The binder covers a patch of an Immunity protein 35 domain-containing protein from Bacteroidota, where glycine-containing loops run among short helices and strands. Acidic and hydrophobic side chains line much of this surface, and one loop carries neighbouring arginines.

Target sequence: MINIEQAKELVEGELKELEKRATRRLKIMESETIEFKFGWIFFYQSEEFVVTGNEDKMVGGNAPIIVDKFNSTVHITGTRRNEDFYLEKYCELRDNIDKFNEAIG

Starting binder, a 92-residue helical miniprotein: QSPSSKLTRRYLIRLSNYAGSSPAMDQVFEAMKLLRKEGALSDEEIQEIAKKIFDMNLDDPENQKKVEEILKELFKIAKEKGVDVSDIKKNQ

The two are predicted to dock like this:
């Protein structure tokens, strides 16, 4: 079982991949992190917004990222439903991840 | 920083997650940021609009129509308040 600091490291790796396709650096919004039964869902935004609070620097399309603390896996969600939907589907389908990906895709 | 302003910021953070789902959602997000910056929308108005969107399944074409209606209302408010949205319209 991993702790939140190890989970944040996994998410930071995902953000580095996302940054390759974006024009801005990305940073975890730690105050927005939600803990749930199997780990956490992380939110992120442009580094400029997180550091300065300047709303003009907010970027869009930031699919939240689930980390499972028991199996150390990382799951990018989507941009068309709220986090409650993604968390509910993950809890239901974590043992059949292909079906989870189908249900949110 | 007031509790209402903090809550509005949280709603804008959540709304930003949706901005990649369609061109209309991109424009809604940019318009709400601009109208907030210019004082043309109150914290309560922003929170009400964001709550409506958070309850939507954006894969549903009927909800996409509702997003487009929200966008038209935001542009109407912008026009009434003298806020220029031309940059938002041309960046779609």
């Amino acid at each position: 079982m991993i702790n939140i600091e190890q989970a944040k490291e996994l998410v930071e790796g995902e953000l580095k991949e996302l940054e390759k396709r974006a024009t801005r650096r990305l940073k975890i919004m730690e105050s927005e992190t939600i803990e749930f039964k199997f780990g956490w869902i992380f939110f992120y935004q442009s580094e400029e917004f997180v550091v300065t609070g300047n709303e003009d620097k907010m970027v869009g399309g930031n699919a939240p990222i689930i980390v499972d603390k028991f199996n150390s896996t990382v799951h990018i969600t989507g941009t068309r439903r709220n986090e409650d939907f993604y968390l509910e589907k993950y809890c239901e389908l974590r043992d059949n991840i292909d079906k989870f990906n189908e249900a949110i895709g | 920083q007031s509790p209402s302003s903090k809550l509005t910021r949280r709603y804008l953070i959540r709304l930003s997650n949706y901005a990649g789902s369609s061109p209309a959602m991109d424009q809604v997000f940019e318009a709400m940021k601009l109208l907030r910056k210019e004082g043309a929308l109150s914290d309560e108005e922003i929170q009400e609009i964001a709550k409506k969107i958070f309850d939507m399944n954006l894969d549903d074409p009927e909800n996409q129509k509702k997003v487009e209606e929200i966008l038209k209302e935001l542009f109407k408010i912008a026009k009434e308040k003298g806020v220029d949205v031309s940059d938002i319209k041309k960046n779609q």

All structures and outcomes here are a model's predictions, plausible but unverified by experiment. Each candidate makes swaps in the reference, the best binder so far, and is compared with it.

## Candidate 1

Problem: Would N17A, in the binder's first helix, be a step backward?

Solution: No, it is a predicted step forward. Asn17 rests against target Asn62, whereas alanine only grazes Gly61, Asn62, Pro64 and Thr79. Binder Tyr18 gains a hydrogen bond to the target's Arg81 backbone, so the smaller side chain may let the helix settle closer. This candidate becomes the reference.

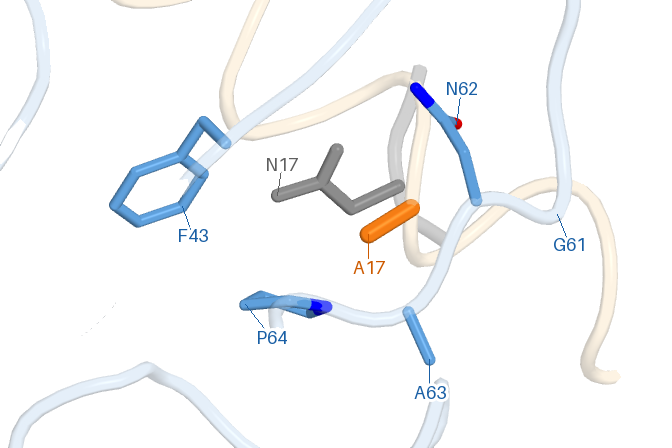
N17A near target Gly61, Asn62 and Pro64, with the old side chain gray, the new one orange and target residues blue. Here and below, any dashes link polar atoms that lie close in one sampled model; only those that persist from model to model count as bonds in the text.

## Candidate 2

Problem: Explain whether R14M with S21D, both in the first helix, gains or loses affinity.

Solution: It loses predicted affinity. Arg14 forms salt bridges with target Glu32 and Glu83 and lies against Phe43; neutral methionine gives up the bridges and hardly reaches the ring. Asp21 pairs with target Arg80, apparently too little compensation, though neither swap is tested alone.

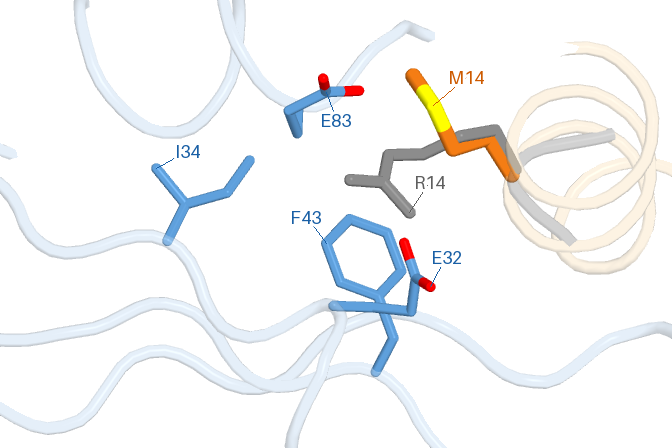
R14M beside target Glu32, Phe43 and Glu83.

## Candidate 3

Problem: Is A19Y in the first helix, with N57Y in a binder loop, an upgrade or a downgrade?

Solution: A large predicted downgrade. Tyr19 keeps alanine's contact with target Gly60 and adds a backbone hydrogen bond to Gly61. Tyr57 stays against target Arg81 and reaches Phe85, while binder Asp59 switches its salt bridge from Arg80 to Arg81. These contacts do not readily explain the drop.

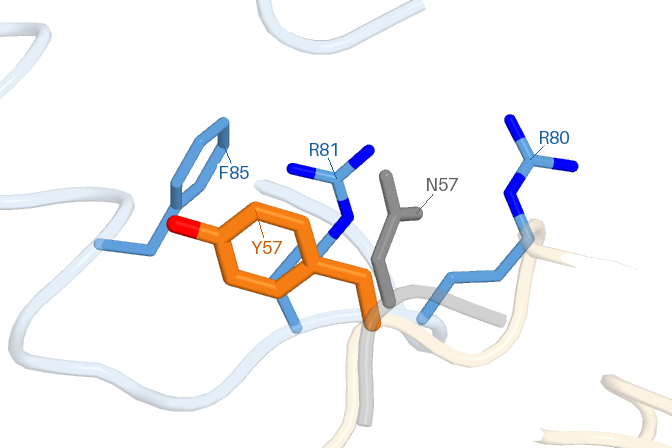
N57Y beside target Arg80, Arg81 and Phe85.

## Candidate 4

Problem: Summarise the binding consequence of F29Q, in the second helix.

Solution: Predicted binding is reduced. Phe29 lies against target Met58, which glutamine scarcely reaches, and binder Lys33 loses its hydrogen bond to that methionine's backbone. The greasy methionine probably needs a hydrophobic partner.

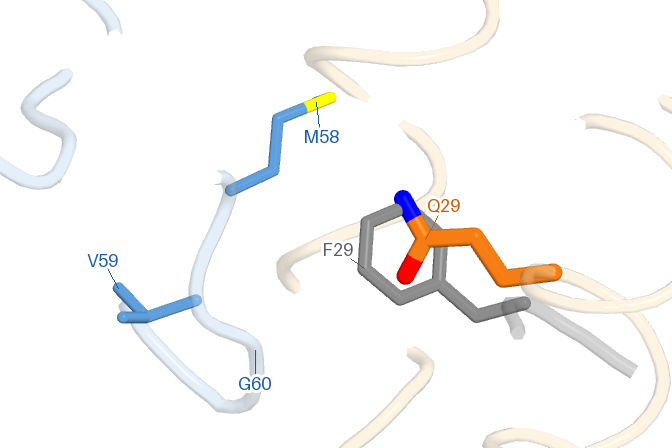
F29Q beside target Met58, Val59 and Gly60.

## Candidate 5

Problem: Would A17E, in the first helix, set the binder back?

Solution: Yes, modelled binding worsens sharply. Glutamate presses against target Phe43, Asn62 and Pro64 and brings its negative charge near Glu83. Binder Ser16 and Tyr18 lose their hydrogen bonds to target Asn62 and Arg81, respectively. Crowding and repulsion are both plausible causes.

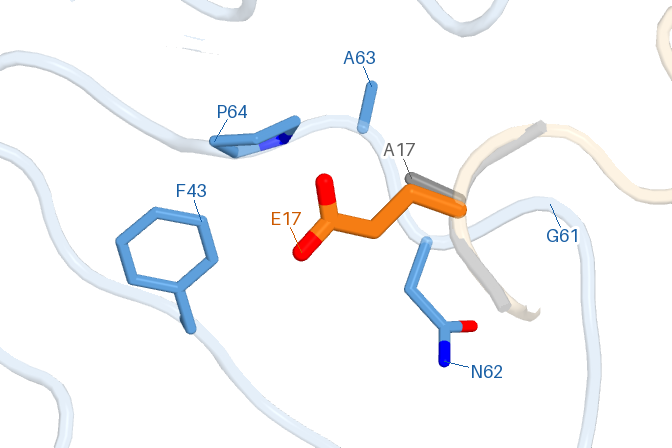
A17E among target Phe43, Asn62 and Pro64.

## Candidate 6

Problem: Does Y18F with S21K, both in the first helix, gain or lose affinity?

Solution: It loses a great deal of predicted affinity. Lacking tyrosine's hydroxyl, Phe18 touches target Arg81 and Asn82 without hydrogen bonding to their backbone. Lys21 trades serine's contact with target Thr79 for a place beside the like-charged Arg80. Either change could contribute.

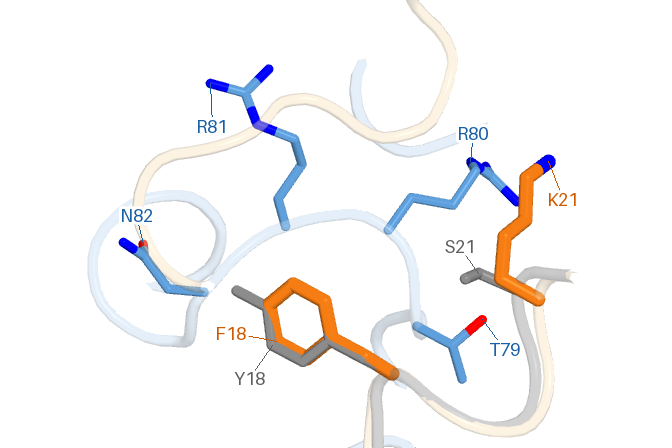
Y18F and S21K along target Thr79, Arg80, Arg81 and Asn82.

## Candidate 7

Problem: Is R9F, early in the first helix, an upgrade or a downgrade?

Solution: A predicted downgrade. Both side chains lean on target Phe49, but only arginine hydrogen bonds to the Gly53 backbone. This position seems to benefit from a polar tip.

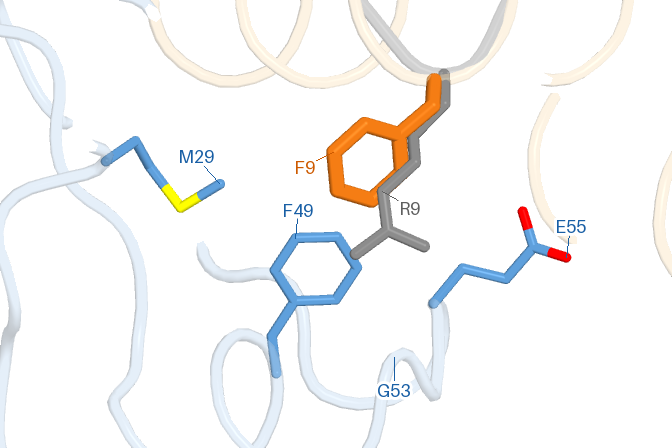
R9F near target Phe49, Gly53 and Glu55.

## Candidate 8

Problem: Summarise the effect of K33R with R36N, both in the second helix.

Solution: Computed binding is reduced. Lys33 touches target Met58 and hydrogen bonds to its backbone; arginine turns instead to Glu55 and Asp56. The shorter Asn36 loses arginine's salt bridge to target Glu55 and finds no steady partner. The new pairing with Asp56 apparently cannot cover these losses.

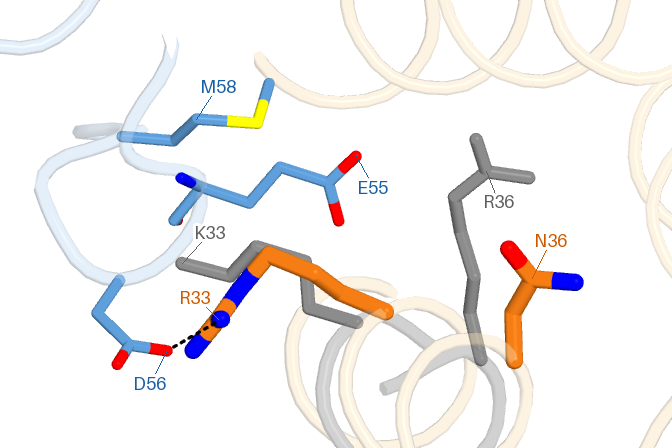
K33R and R36N facing target Glu55, Asp56 and Met58.

## Candidate 9

Problem: Would S21E in the first helix, with N57Y in the loop, be a step backward?

Solution: Yes, a large one in the model. Glu21 hydrogen bonds to target Thr79 and touches Arg80, and Tyr57 remains against Arg81, but binder Ser16 loses its bond to target Asn62. N57Y also appears in candidate 3, which makes it a suspect without isolating it.

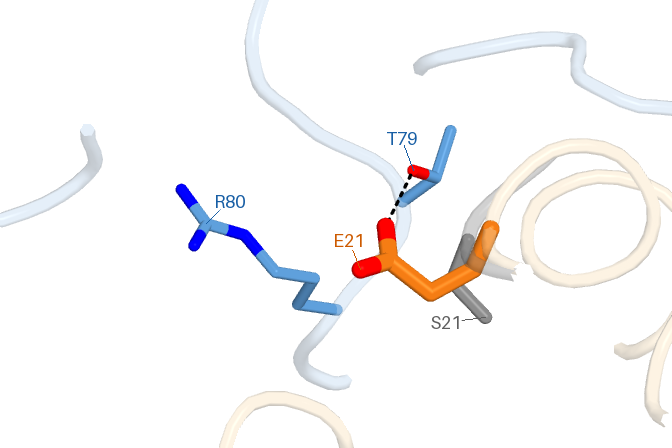
S21E beside target Thr79 and Arg80.

## Candidate 10

Problem: Explain whether the loop swap N57D gains or loses affinity.

Solution: Neither; predicted affinity is about conserved. Aspartate keeps asparagine's contact with target Arg81 and adds a salt bridge, perhaps offset by the cost of shedding water. The swap is not retained.

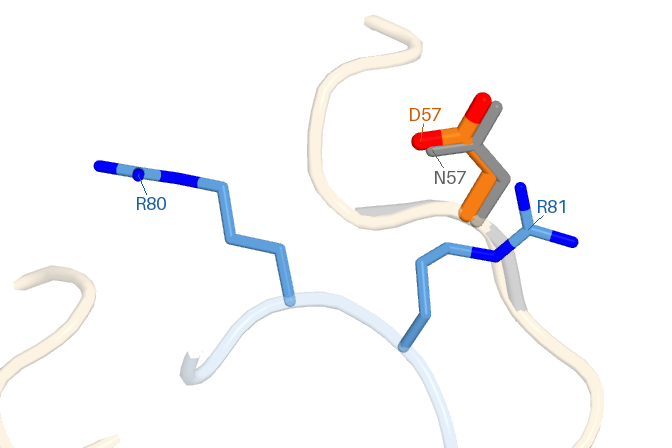
N57D beside target Arg80 and Arg81.

## Candidate 11

Problem: Is K33W, in the second helix, an upgrade or a downgrade?

Solution: A steep predicted downgrade. Tryptophan leaves target Met58 and its backbone to lie against and hydrogen bond with Glu55, and binder Ser16 loses its bond to target Asn62. As with Arg33, leaving Met58 accompanies a loss, suggesting that slender lysine fits best.

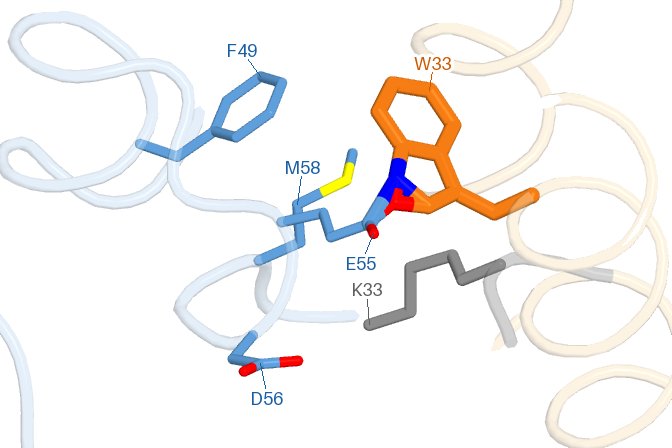
K33W near target Glu55, Asp56 and Met58.

## Candidate 12

Problem: Summarise the consequence of R10Y with I13R, both in the first helix.

Solution: Predicted binding is greatly reduced. Tyr10 gives up arginine's salt bridge to target Glu32. Arg13 pairs with that glutamate but abandons isoleucine's hydrophobic contacts with Phe49 and Met58. Binder Arg14 also loses target Glu32 and Phe43, so the pair seems to disrupt a whole network.

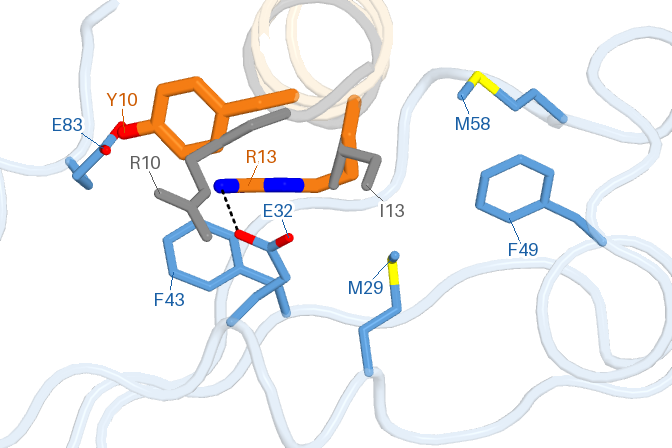
R10Y and I13R near target Met29, Glu32, Phe43 and Phe49.

## Candidate 13

Problem: Would S16D with A17V, both in the first helix, be a step backward?

Solution: Yes, modelled binding worsens. Asp16 adds hydrogen bonds to the target's Gly61–Asn62 backbone but loses serine's bond to Gln45. Val17 presses on target Phe43, Pro64 and Thr79. Burying a charge or enlarging position 17 could each outweigh the added contact.

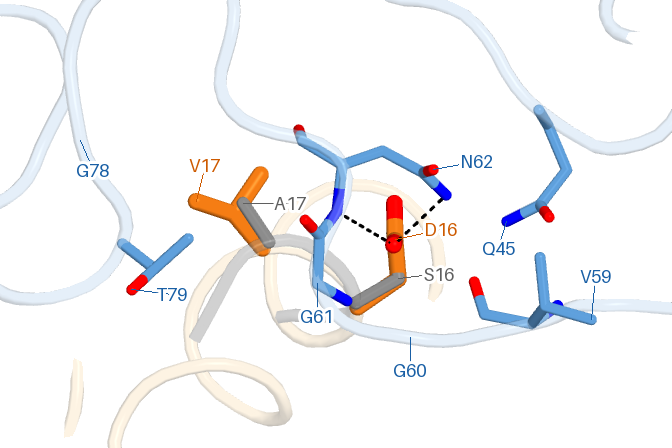
S16D and A17V near target Gln45, Gly61, Asn62 and Thr79.

## Candidate 14

Problem: Does R9Q with Y18M, both in the first helix, gain or lose affinity?

Solution: It gains predicted affinity. Gln9 stays against target Phe49 and hydrogen bonds to Glu55 in place of Gly53. Met18 gives up tyrosine's backbone hydrogen bonds and lies along target Thr79 and Arg81. Binder Ser21 and Phe29 also reach target Arg80 and Gly60, respectively, suggesting a snugger fit. Neither swap can take sole credit, and both enter the new reference.

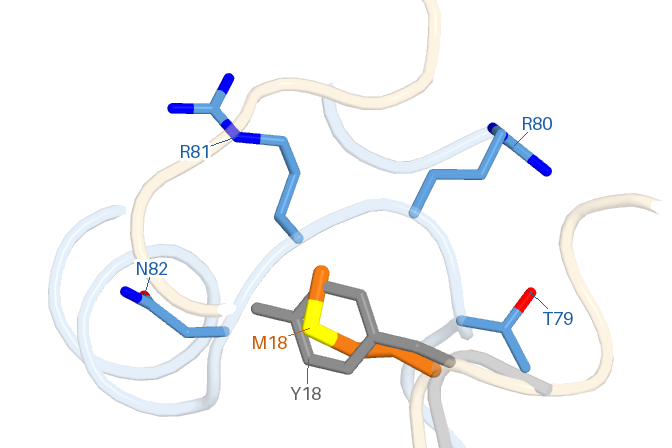
Y18M beside target Thr79, Arg80, Arg81 and Asn82.

## Candidate 15

Problem: On this reference, is the loop swap N57D an upgrade or a downgrade?

Solution: Neither; the model shows a sideways move. Aspartate again adds a salt bridge to target Arg81 without evident benefit, and Asn57 stays.

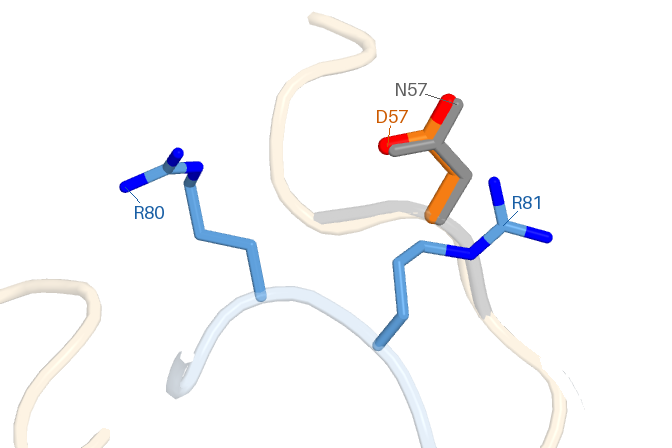
N57D next to target Arg80 and Arg81.

## Candidate 16

Problem: Summarise the effect of D59S, in the same loop.

Solution: Predicted binding is essentially unaltered. Serine drops the salt bridge to target Arg80, and binder Met18 slips off target Thr79. That bridge appears dispensable, but the reference stands.

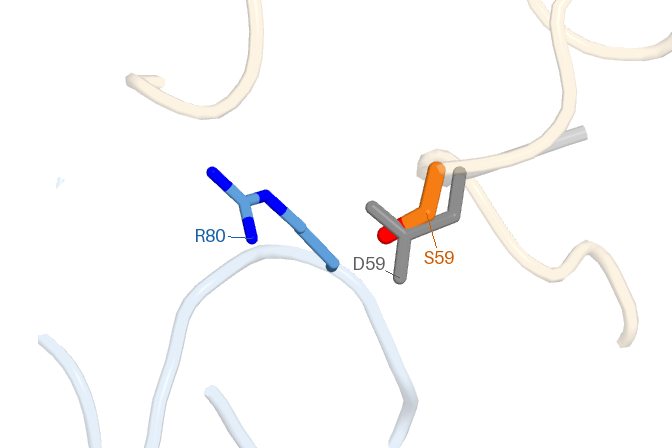
D59S beside target Arg80.

## Candidate 17

Problem: Would L12Q in the first helix, with F29D in the second, set the binder back?

Solution: Yes, predicted binding worsens greatly. The model cannot place this candidate reliably, so its contacts are unknown. Leu12 and Phe29 both cover target Met58 in the reference, and making them polar probably removes a hydrophobic anchor.

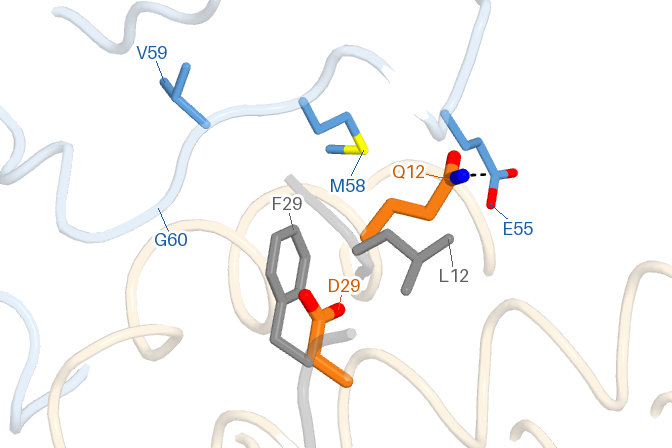
L12Q and F29D with target Glu55, Met58 and Gly60.

## Candidate 18

Problem: Explain whether S21A, in the first helix, gains or loses affinity.

Solution: Neither; computed affinity holds roughly steady. Alanine touches target Thr79 and Arg80 just as serine does, so the hydroxyl seems unimportant. The reference keeps Ser21.

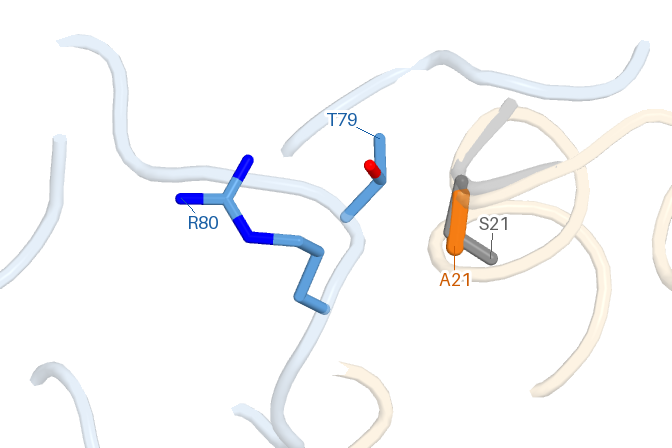
S21A beside target Thr79 and Arg80.

## Candidate 19

Problem: Is M18Y in the first helix, with F54M in the third, an upgrade or a downgrade?

Solution: Neither; it is a predicted sideways move. Tyr18 restores hydrogen bonds to the target's Arg81 and Asn82 backbone. Met54 keeps its backbone bond to target Asn82 but loses phenylalanine's packing against Asn82 and Glu83. The effects may cancel or both be small, and neither swap is kept.

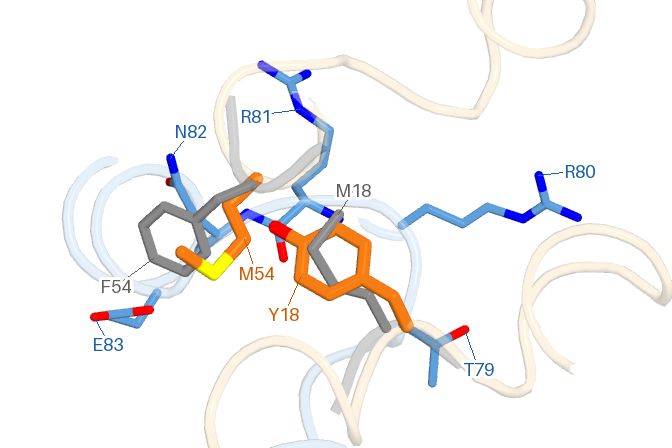
M18Y and F54M along target Arg80, Arg81, Asn82 and Glu83.

## What the target wants

The best design is candidate 14, carrying R9Q, N17A and Y18M. Its predicted binding is far better than the start's, with a confidently modelled interface.

Final sequence: QSPSSKLTQRYLIRLSAMAGSSPAMDQVFEAMKLLRKEGALSDEEIQEIAKKIFDMNLDDPENQKKVEEILKELFKIAKEKGVDVSDIKKNQ

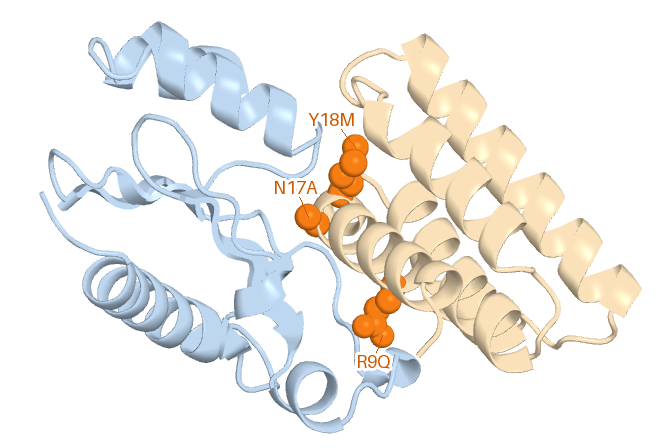
The whole final complex, with the target pale blue, the binder pale orange and side chains that differ from the start as orange spheres.

The predictions favor hydrophobic binder residues at 12, 13 and 29, covering target Met29, Phe49 and Met58. They favor arginines at 10 and 14 facing the target's Glu32 and Glu83 patch, Lys33 at its Met58 backbone, and Arg36 at its Glu55. Much of this evidence comes from paired swaps.

Against the target's Gly60–Pro64 loop, small residues fare best: Ser16, Ala17 and Ala19. Binder position 9 suits a polar-tipped chain such as glutamine, while 18 accommodates methionine or tyrosine and 21 serine or alanine.

The predictions argue against glutamate at 17, a polar residue at 29, phenylalanine at 9 and tryptophan at 33. Charges at 21 and tyrosine at 57 are suspect, though seen only in pairs. Salt bridges from the binder's loop to target Arg80 and Arg81 make little predicted difference.